# Interface variants of a minibinder against acyl carrier protein

The target was acyl carrier protein from Actinomycetes.

Target sequence: MRFDGGEEPGERGEIAVYETLKNILVDTLKVAPEQVTPEATKDDLDLDSLAFVELSMVLGKEHGLHISDDELFDMETVGDIVALMEERAGERS

Starting minibinder sequence: SPYGEEEKGIIREEAEVVRRIIEEVREKHAPVHREIKRLQRRRARGELPGEVARLLREANRIMDGLRIIFRSLLIELFTLESLL

In silico complex, binder last:
């Protein structure tokens, strides 16, 4: 059994980005939490173009991540979006 | 905030108007989204492919417009709220 409170910056940062996206998907975009997996596609989650506008806005406003809705819409899976968020978070460091 | 209570009251009223318009955009968007999904299923079945393709192009054009308006409204709302 492992309780992972996040030890190393890389592992903790990766978990934090995924959880950040999941919280937005669930809380703001009303996605069912059980549907959120790294392999889930926008079609699996029934995400439309307004969802990506709102995601883009929340990321910029609340997390300082400047990713356009067009860039987010071009991603296929949740995992792809996480990777994009990780890339942009590293550039803002 | 550089604004007094009277000015903040006006800003709050404007933000509420913007929020109401945002909800109208969501209400208009939902049925178009559902129609796009319905048309995509018809296309997968091969039903009236010329007509379905035309309707999908028009529906997508409407969605592009709603997205642009929605983005502008969110920016406006954020700007107003930052003044409070």
């Amino acid at each position: 059994m492992r309780f992972d409170g996040g030890e190393e910056p890389g592992e903790r940062g990766e978990i934090a980005v995924y959880e950040t996206l999941k919280n937005i998907l669930v809380d703001t975009l009303k996605v069912a939490p059980e549907q959120v997996t790294p392999e889930a596609t926008k079609d699996d989650l029934d995400l439309d173009s307004l969802a990506f506008v709102e995601l883009s806005m929340v990321l910029g406003k609340e997390h300082g991540l400047h990713i356009s809705d067009d860039e987010l819409f071009d991603m296929e899976t949740v995992g792809d979006i996480v990777a994009l968020m990780e890339e942009r978070a590293g550039e803002r460091s | 905030s550089p604004y007094g209570e009277e000015e903040k009251g006006i800003i709050r009223e404007e933000a509420e108007v913007v929020r109401r318009i945002i909800e109208e955009v969501r209400e208009k968007h939902a049925p178009v989204h559902r129609e796009i999904k319905r048309l995509q299923r018809r296309r997968a079945r091969g039903e009236l492919p010329g007509e379905v393709a035309r309707l999908l192009r028009e529906a997508n054009r409407i969605m592009d417009g709603l997205r642009i308006i929605f983005r502008s409204l969110l920016i406006e709302l954020f700007t107003l709220e930052s003044l409070l």

All structures and binding outcomes here are in silico predictions from a model of the interface, not measurements.

## Contacts on helices 1 and 2

The first design, F70Y's aromatic exchange paired with a basic one (F70→Y + R71→K), left predicted binding essentially unchanged. On binder helix 2, Y70 lay against target L50 and V53 as phenylalanine had, and K71 kept arginine's contact with target V53 and its salt bridge to D69. Binder K37 also gained a salt bridge to target D43. The starting sequence remained the incumbent, the best design so far.

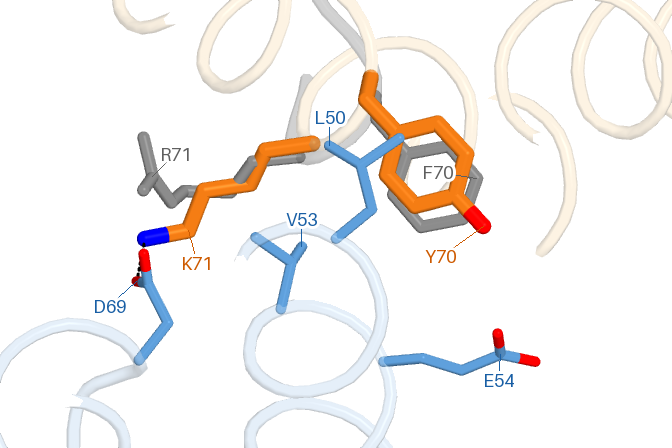
F70→Y + R71→K near target L50, V53, E54 and D69, with old side chains in gray, new ones in orange and target residues in blue. Dashes in these pictures mark polar contacts in a single prediction; the text goes by what most predictions agree on, which may be fewer bonds.

R26→H + H29→Y, both on helix 1, was predicted to impair binding severely. In the incumbent, R26 formed a salt bridge with target E54, while H29 hydrogen-bonded to target D48 and rested against D48 and L50. The variant could not be placed reliably on the target. A shorter, mostly neutral histidine probably could not sustain the salt bridge, although the bulkier tyrosine may also have contributed.

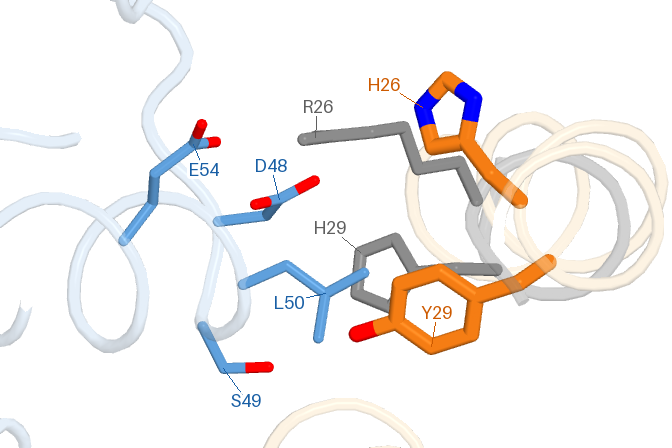
R26→H + H29→Y overlaid on the incumbent's pose, near target D48, S49, L50 and E54.

H29→K alone was computed to be favorable and became the incumbent. Lysine kept the packing against target D48 and L50 and exchanged the hydrogen bond to D48 for a salt bridge, while binder M63 also came into contact with D48. A full positive charge beside this carboxylate plausibly explained the gain.

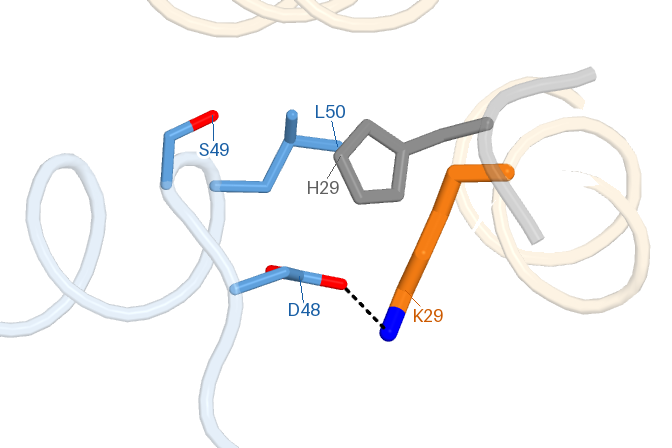
H29→K beside target D48, S49 and L50.

F70→N + L74→I gave a large predicted loss. Binder F70 had covered target L50, V53 and E54, with L74 alongside on V53 and E54, and no dependable binding mode emerged after the replacements. Small, polar asparagine was probably a poor partner for this largely nonpolar patch, but its effect was not separated from that of the β-branched isoleucine.

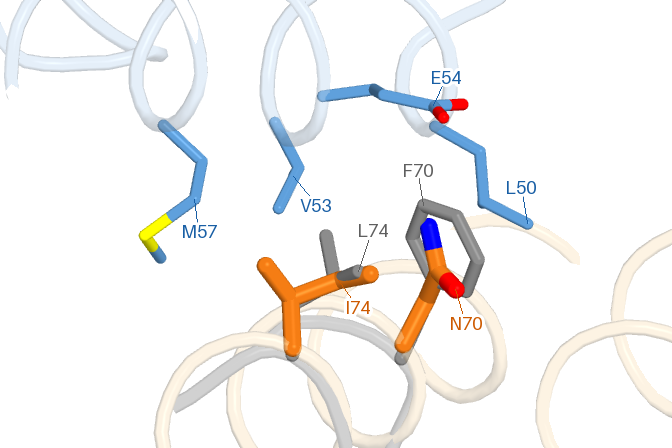
F70→N + L74→I superimposed on the incumbent's pose, with target L50, V53, E54 and M57.

H33→K + R67→M was also expected to hurt greatly. Binder H33 had contacted target D46 and D48, hydrogen-bonding to D46, and R67 had lain across target S49 and V53 while forming salt bridges with D69 and D70. The variant's position on the target was uncertain. Methionine could imitate arginine's aliphatic stem but not its charge, a likely cost, though the loss of H33 may have mattered too.

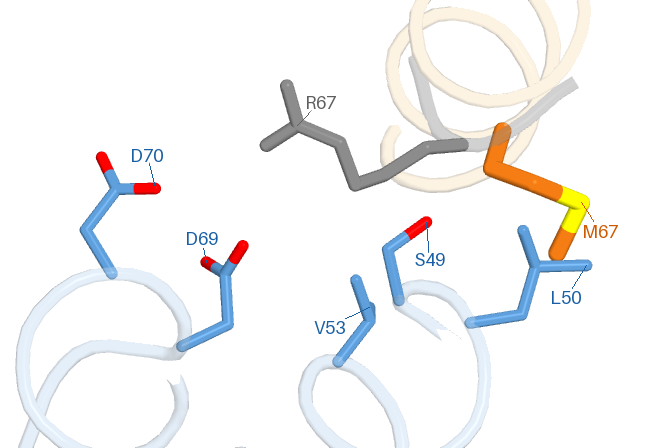
R67→M overlaid on the incumbent's pose, among target S49, L50, V53, D69 and D70.

## The target surface from D43 to K61

With F70→I + F78→K, the modelled interface deteriorated. The binder sat differently, and I70 reached only target V53, where phenylalanine had also covered L50 and E54. Binder position 78 left target K61 and, as lysine, formed a salt bridge with E54. The new charge pair apparently did not make up for the reduced packing and altered pose.

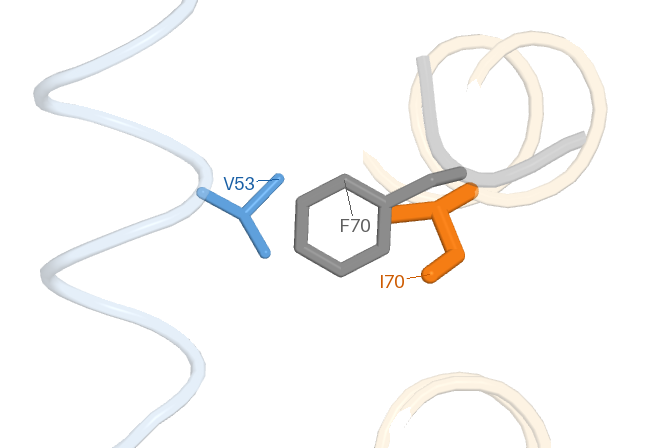
F70→I against target V53, with the old binder laid onto the new pose.

L56→E + F78→N was predicted to improve binding, and both replacements were carried forward. Binder position 56 made no persistent target contact before or after, and N78 only grazed target K61, against which phenylalanine had packed. The salt bridge from binder K37 to target D46 and the contact from binder M63 to target D48 were lost. These contacts did not explain the gain, but the ring at position 78 appeared dispensable.

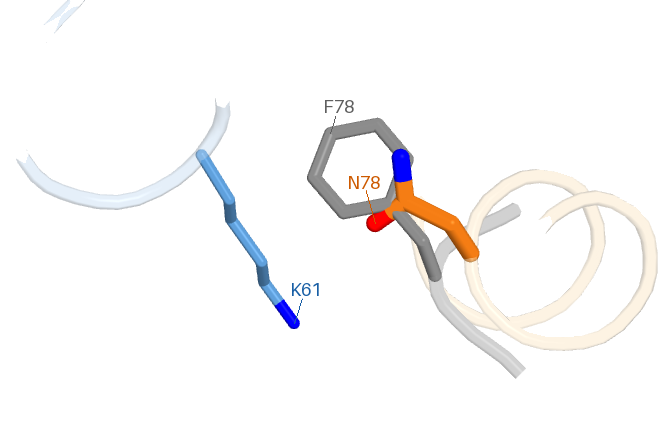
F78→N next to target K61.

K29→H + I75→V was computed to be unfavorable. Histidine still lay against target D48 and L50 but lacked lysine's salt bridge to D48, and binder position 75 only brushed target M57 with either side chain. The missing salt bridge was the clearest difference, although a cost from valine, which favors helices less than isoleucine does, could not be excluded.

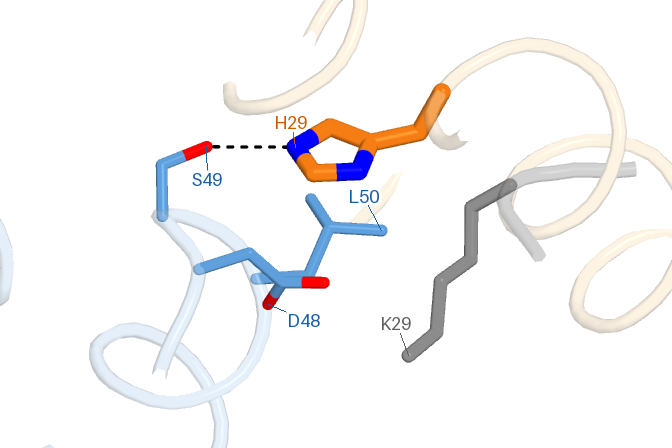
K29→H with target D48, S49 and L50.

K37→R + F70→L produced a predicted loss. The salt bridge from binder position 37 moved from target D43 to D46, and L70 retained target L50 and V53 but no longer reached E54. New contacts from binder M63 to target D48 and from binder L66 to target L50 did not compensate. Leucine may have covered the patch less fully than an aromatic ring.

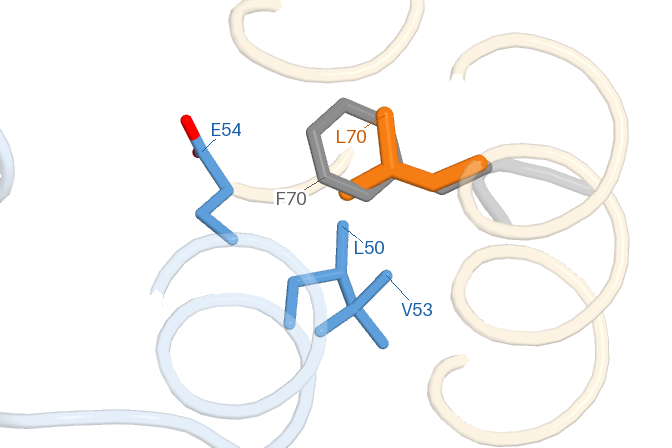
F70→L facing target L50, V53 and E54.

K37→R + M63→L was computed to be about neutral, so the incumbent stood. R37 again paired with target D46, this time also hydrogen-bonding to the backbone of D43. Binder L63 settled against target L50, which methionine had only skimmed, and binder R67 gained contact with L50 as well. The tolerance of R37 here suggested that F70→L had been the costly replacement in the preceding design.

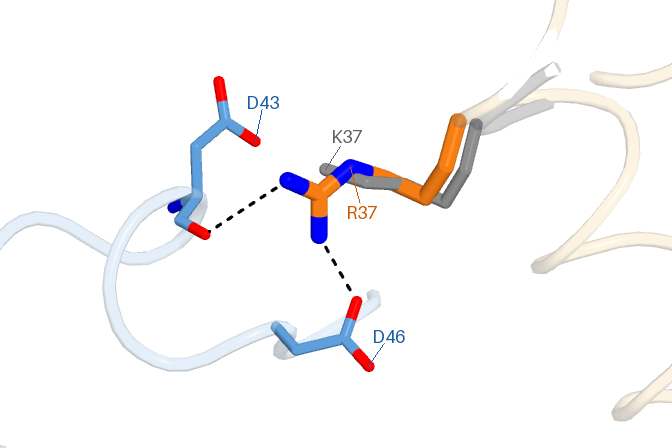
K37→R near target D43 and D46.

The modelled interface improved with M63→A + L74→M, which became the incumbent. Alanine gave up marginal contacts with target S49 and L50, while M74 lay against target M57 where leucine had contacted E54. Binder K29 gained a hydrogen bond to target S49, and binder R67 gained packing against target L50. The longer, flexible methionine may have found a better nonpolar partner, or alanine may have made room for its neighbors; neither was tested alone.

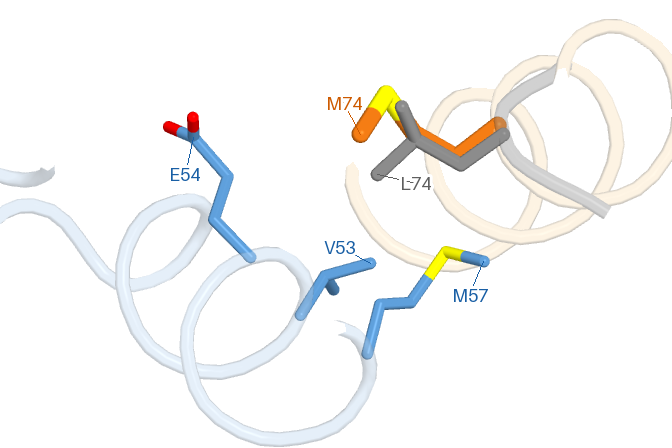
L74→M among target V53, E54 and M57.

## Around target V53, D69 and D70

R26→W + R71→Y was computed to be strongly unfavorable. Binder R26 had formed a salt bridge with target E54, and R71 had paired with target D69 and D70 while resting on V53. No reliable complex was obtained for the variant. Placing bulky, uncharged rings opposite these acidic residues probably removed much of the electrostatic attraction, though the share of each replacement was unknown.

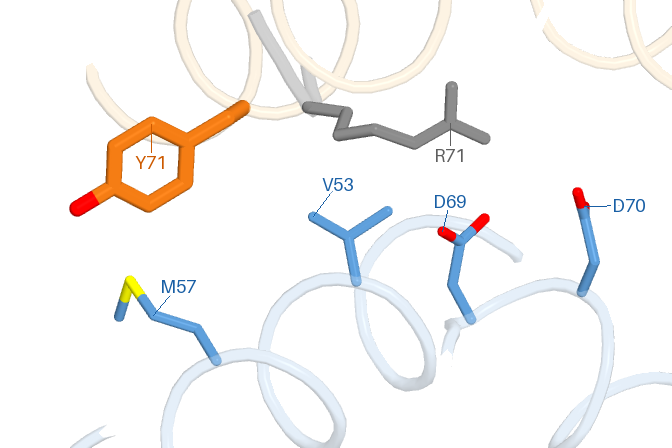
R71→Y superimposed on the incumbent's pose, with target V53, M57, D69 and D70.

The single replacement R71→Q was predicted to impair binding. Glutamine preserved the contact with target V53 but lost the salt bridges to D69 and D70. Together with the earlier tolerance of lysine, this suggested that binder position 71 contributed through its positive charge and that packing alone could not stand in for it.

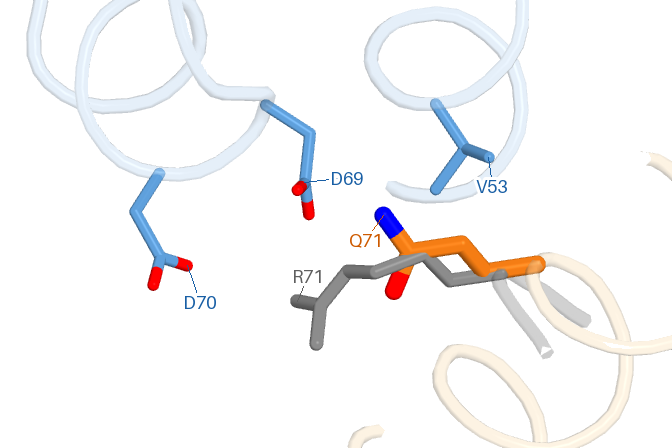
R71→Q opposite target V53, D69 and D70.

F70→K alone caused a large predicted loss. Phenylalanine had spanned target L50, V53 and E54, and with lysine the binder had no well-defined placement. Despite the nearby acidic E54, the site appeared to need a broad nonpolar surface, which a slender, charged side chain could not supply.

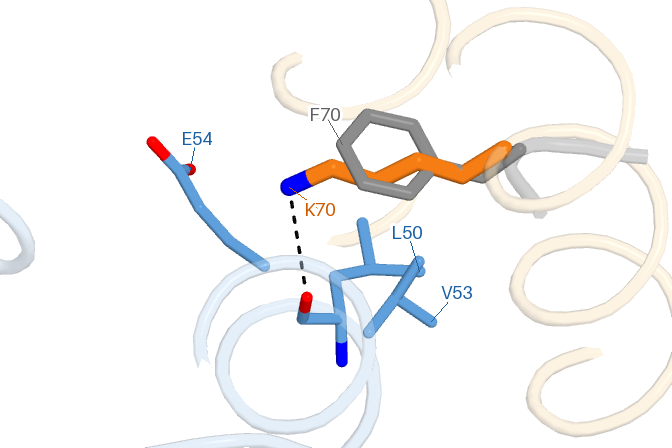
F70→K overlaid on the incumbent's pose, near target L50, V53 and E54.

## Around target D48, S49 and L50

A30→M + R67→Q was expected to hurt binding. Binder A30 had lightly touched target D48, whereas M30 found no lasting partner. Q67 stayed against target S49 and L50 but lost V53, and a hydrogen bond to D69 replaced the salt bridges to D69 and D70. The lost charge was the likelier cause, and a new salt bridge from binder E81 to target K61 did not offset it.

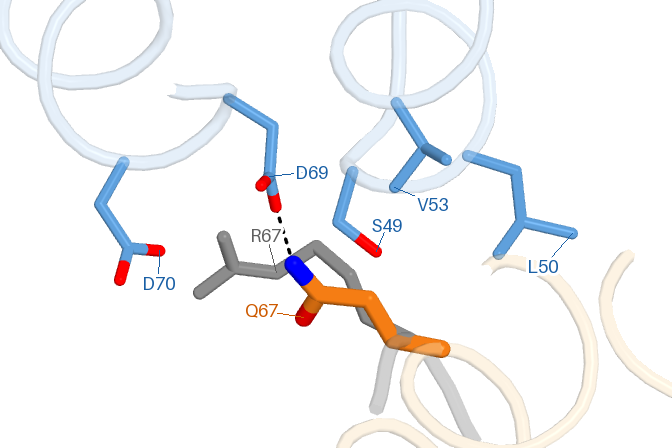
R67→Q among target S49, L50, V53, D69 and D70.

The modelled interface also deteriorated with L66→F + R67→W. Binder position 66 remained at the fringe of target L50. W67 contacted target S49 and hydrogen-bonded to D69, but lost arginine's salt bridges and its packing against L50 and V53. Binder K29 lost its hydrogen bond to target S49, and binder F70 its contact with target E54, although binder M74 and E81 gained target E54 and K61, respectively. As with glutamine, a neutral hydrogen-bond donor seemed an inadequate substitute for arginine.

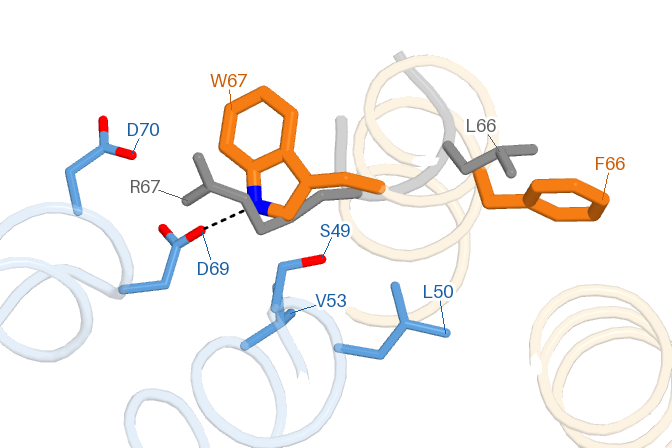
L66→F + R67→W with target S49, L50, V53, D69 and D70.

K29→H + I68→N gave a predicted gain and became the incumbent. Histidine replaced the salt bridge to target D48 with a hydrogen bond, keeping the hydrogen bond to S49 and the packing against D48 and L50. Binder position 68 had no stable target contact in either form, while binder R67 newly reached target F73. K29→H had earlier been part of an unfavorable pair, so the gain could have reflected N68 or the changed background, in which histidine hydrogen-bonded to target D48 and S49.

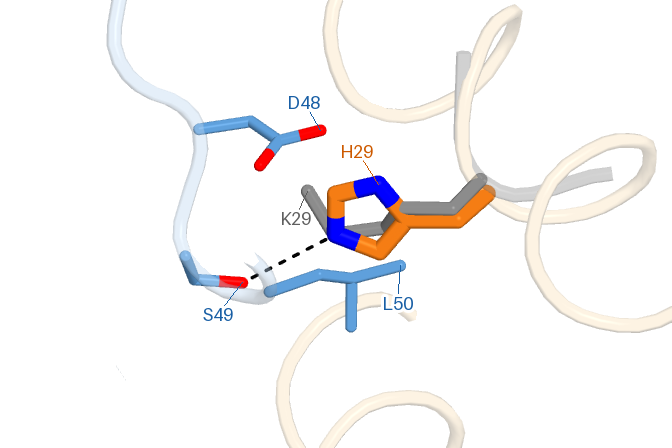
K29→H beside target D48, S49 and L50.

## The whole interface

This last incumbent was the best design overall and was predicted to bind far better than the start, with a confidently modelled interface. It carried L56→E + M63→A + I68→N + L74→M + F78→N, position 29 having returned to histidine.

Final minibinder sequence: SPYGEEEKGIIREEAEVVRRIIEEVREKHAPVHREIKRLQRRRARGELPGEVARLEREANRIADGLRNIFRSLMIELNTLESLL

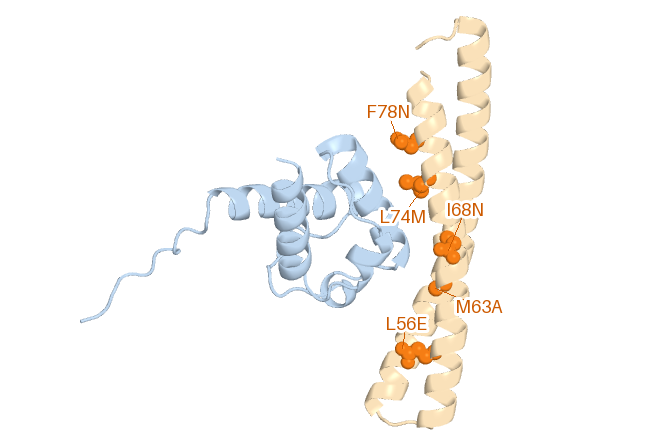
The final complex, with the target in pale blue, the binder in pale orange and side chains that differ from the start as orange spheres.

The predictions favored a binder that covered the target's nonpolar L50 and V53 and met the surrounding acidic residues with positive charges or hydrogen-bond donors. Binder position 70 was best served by an aromatic ring: phenylalanine was retained, and tyrosine was tolerated. Designs with leucine or isoleucine there fared worse, and those with asparagine or lysine far worse. Opposite target D69 and D70, the predictions favored arginine at binder position 67 and arginine, or possibly lysine, at 71. Every design that removed either charge was computed to be unfavorable.

On helix 1, the favored arrangement paired binder R26 with target E54 and kept binder H33 against target D48, although neither was replaced alone. Binder position 29 suited histidine or lysine, each able to bond to target D48 and S49, with no consistent preference across backgrounds. Farther along helix 2, M74 and N78 lay against target M57 in the best design, and large side chains appeared unnecessary at binder positions 63 and 78. The changes to avoid, on these predictions, were polar or smaller side chains over the nonpolar patch and uncharged replacements for the arginines facing target E54, D69 and D70.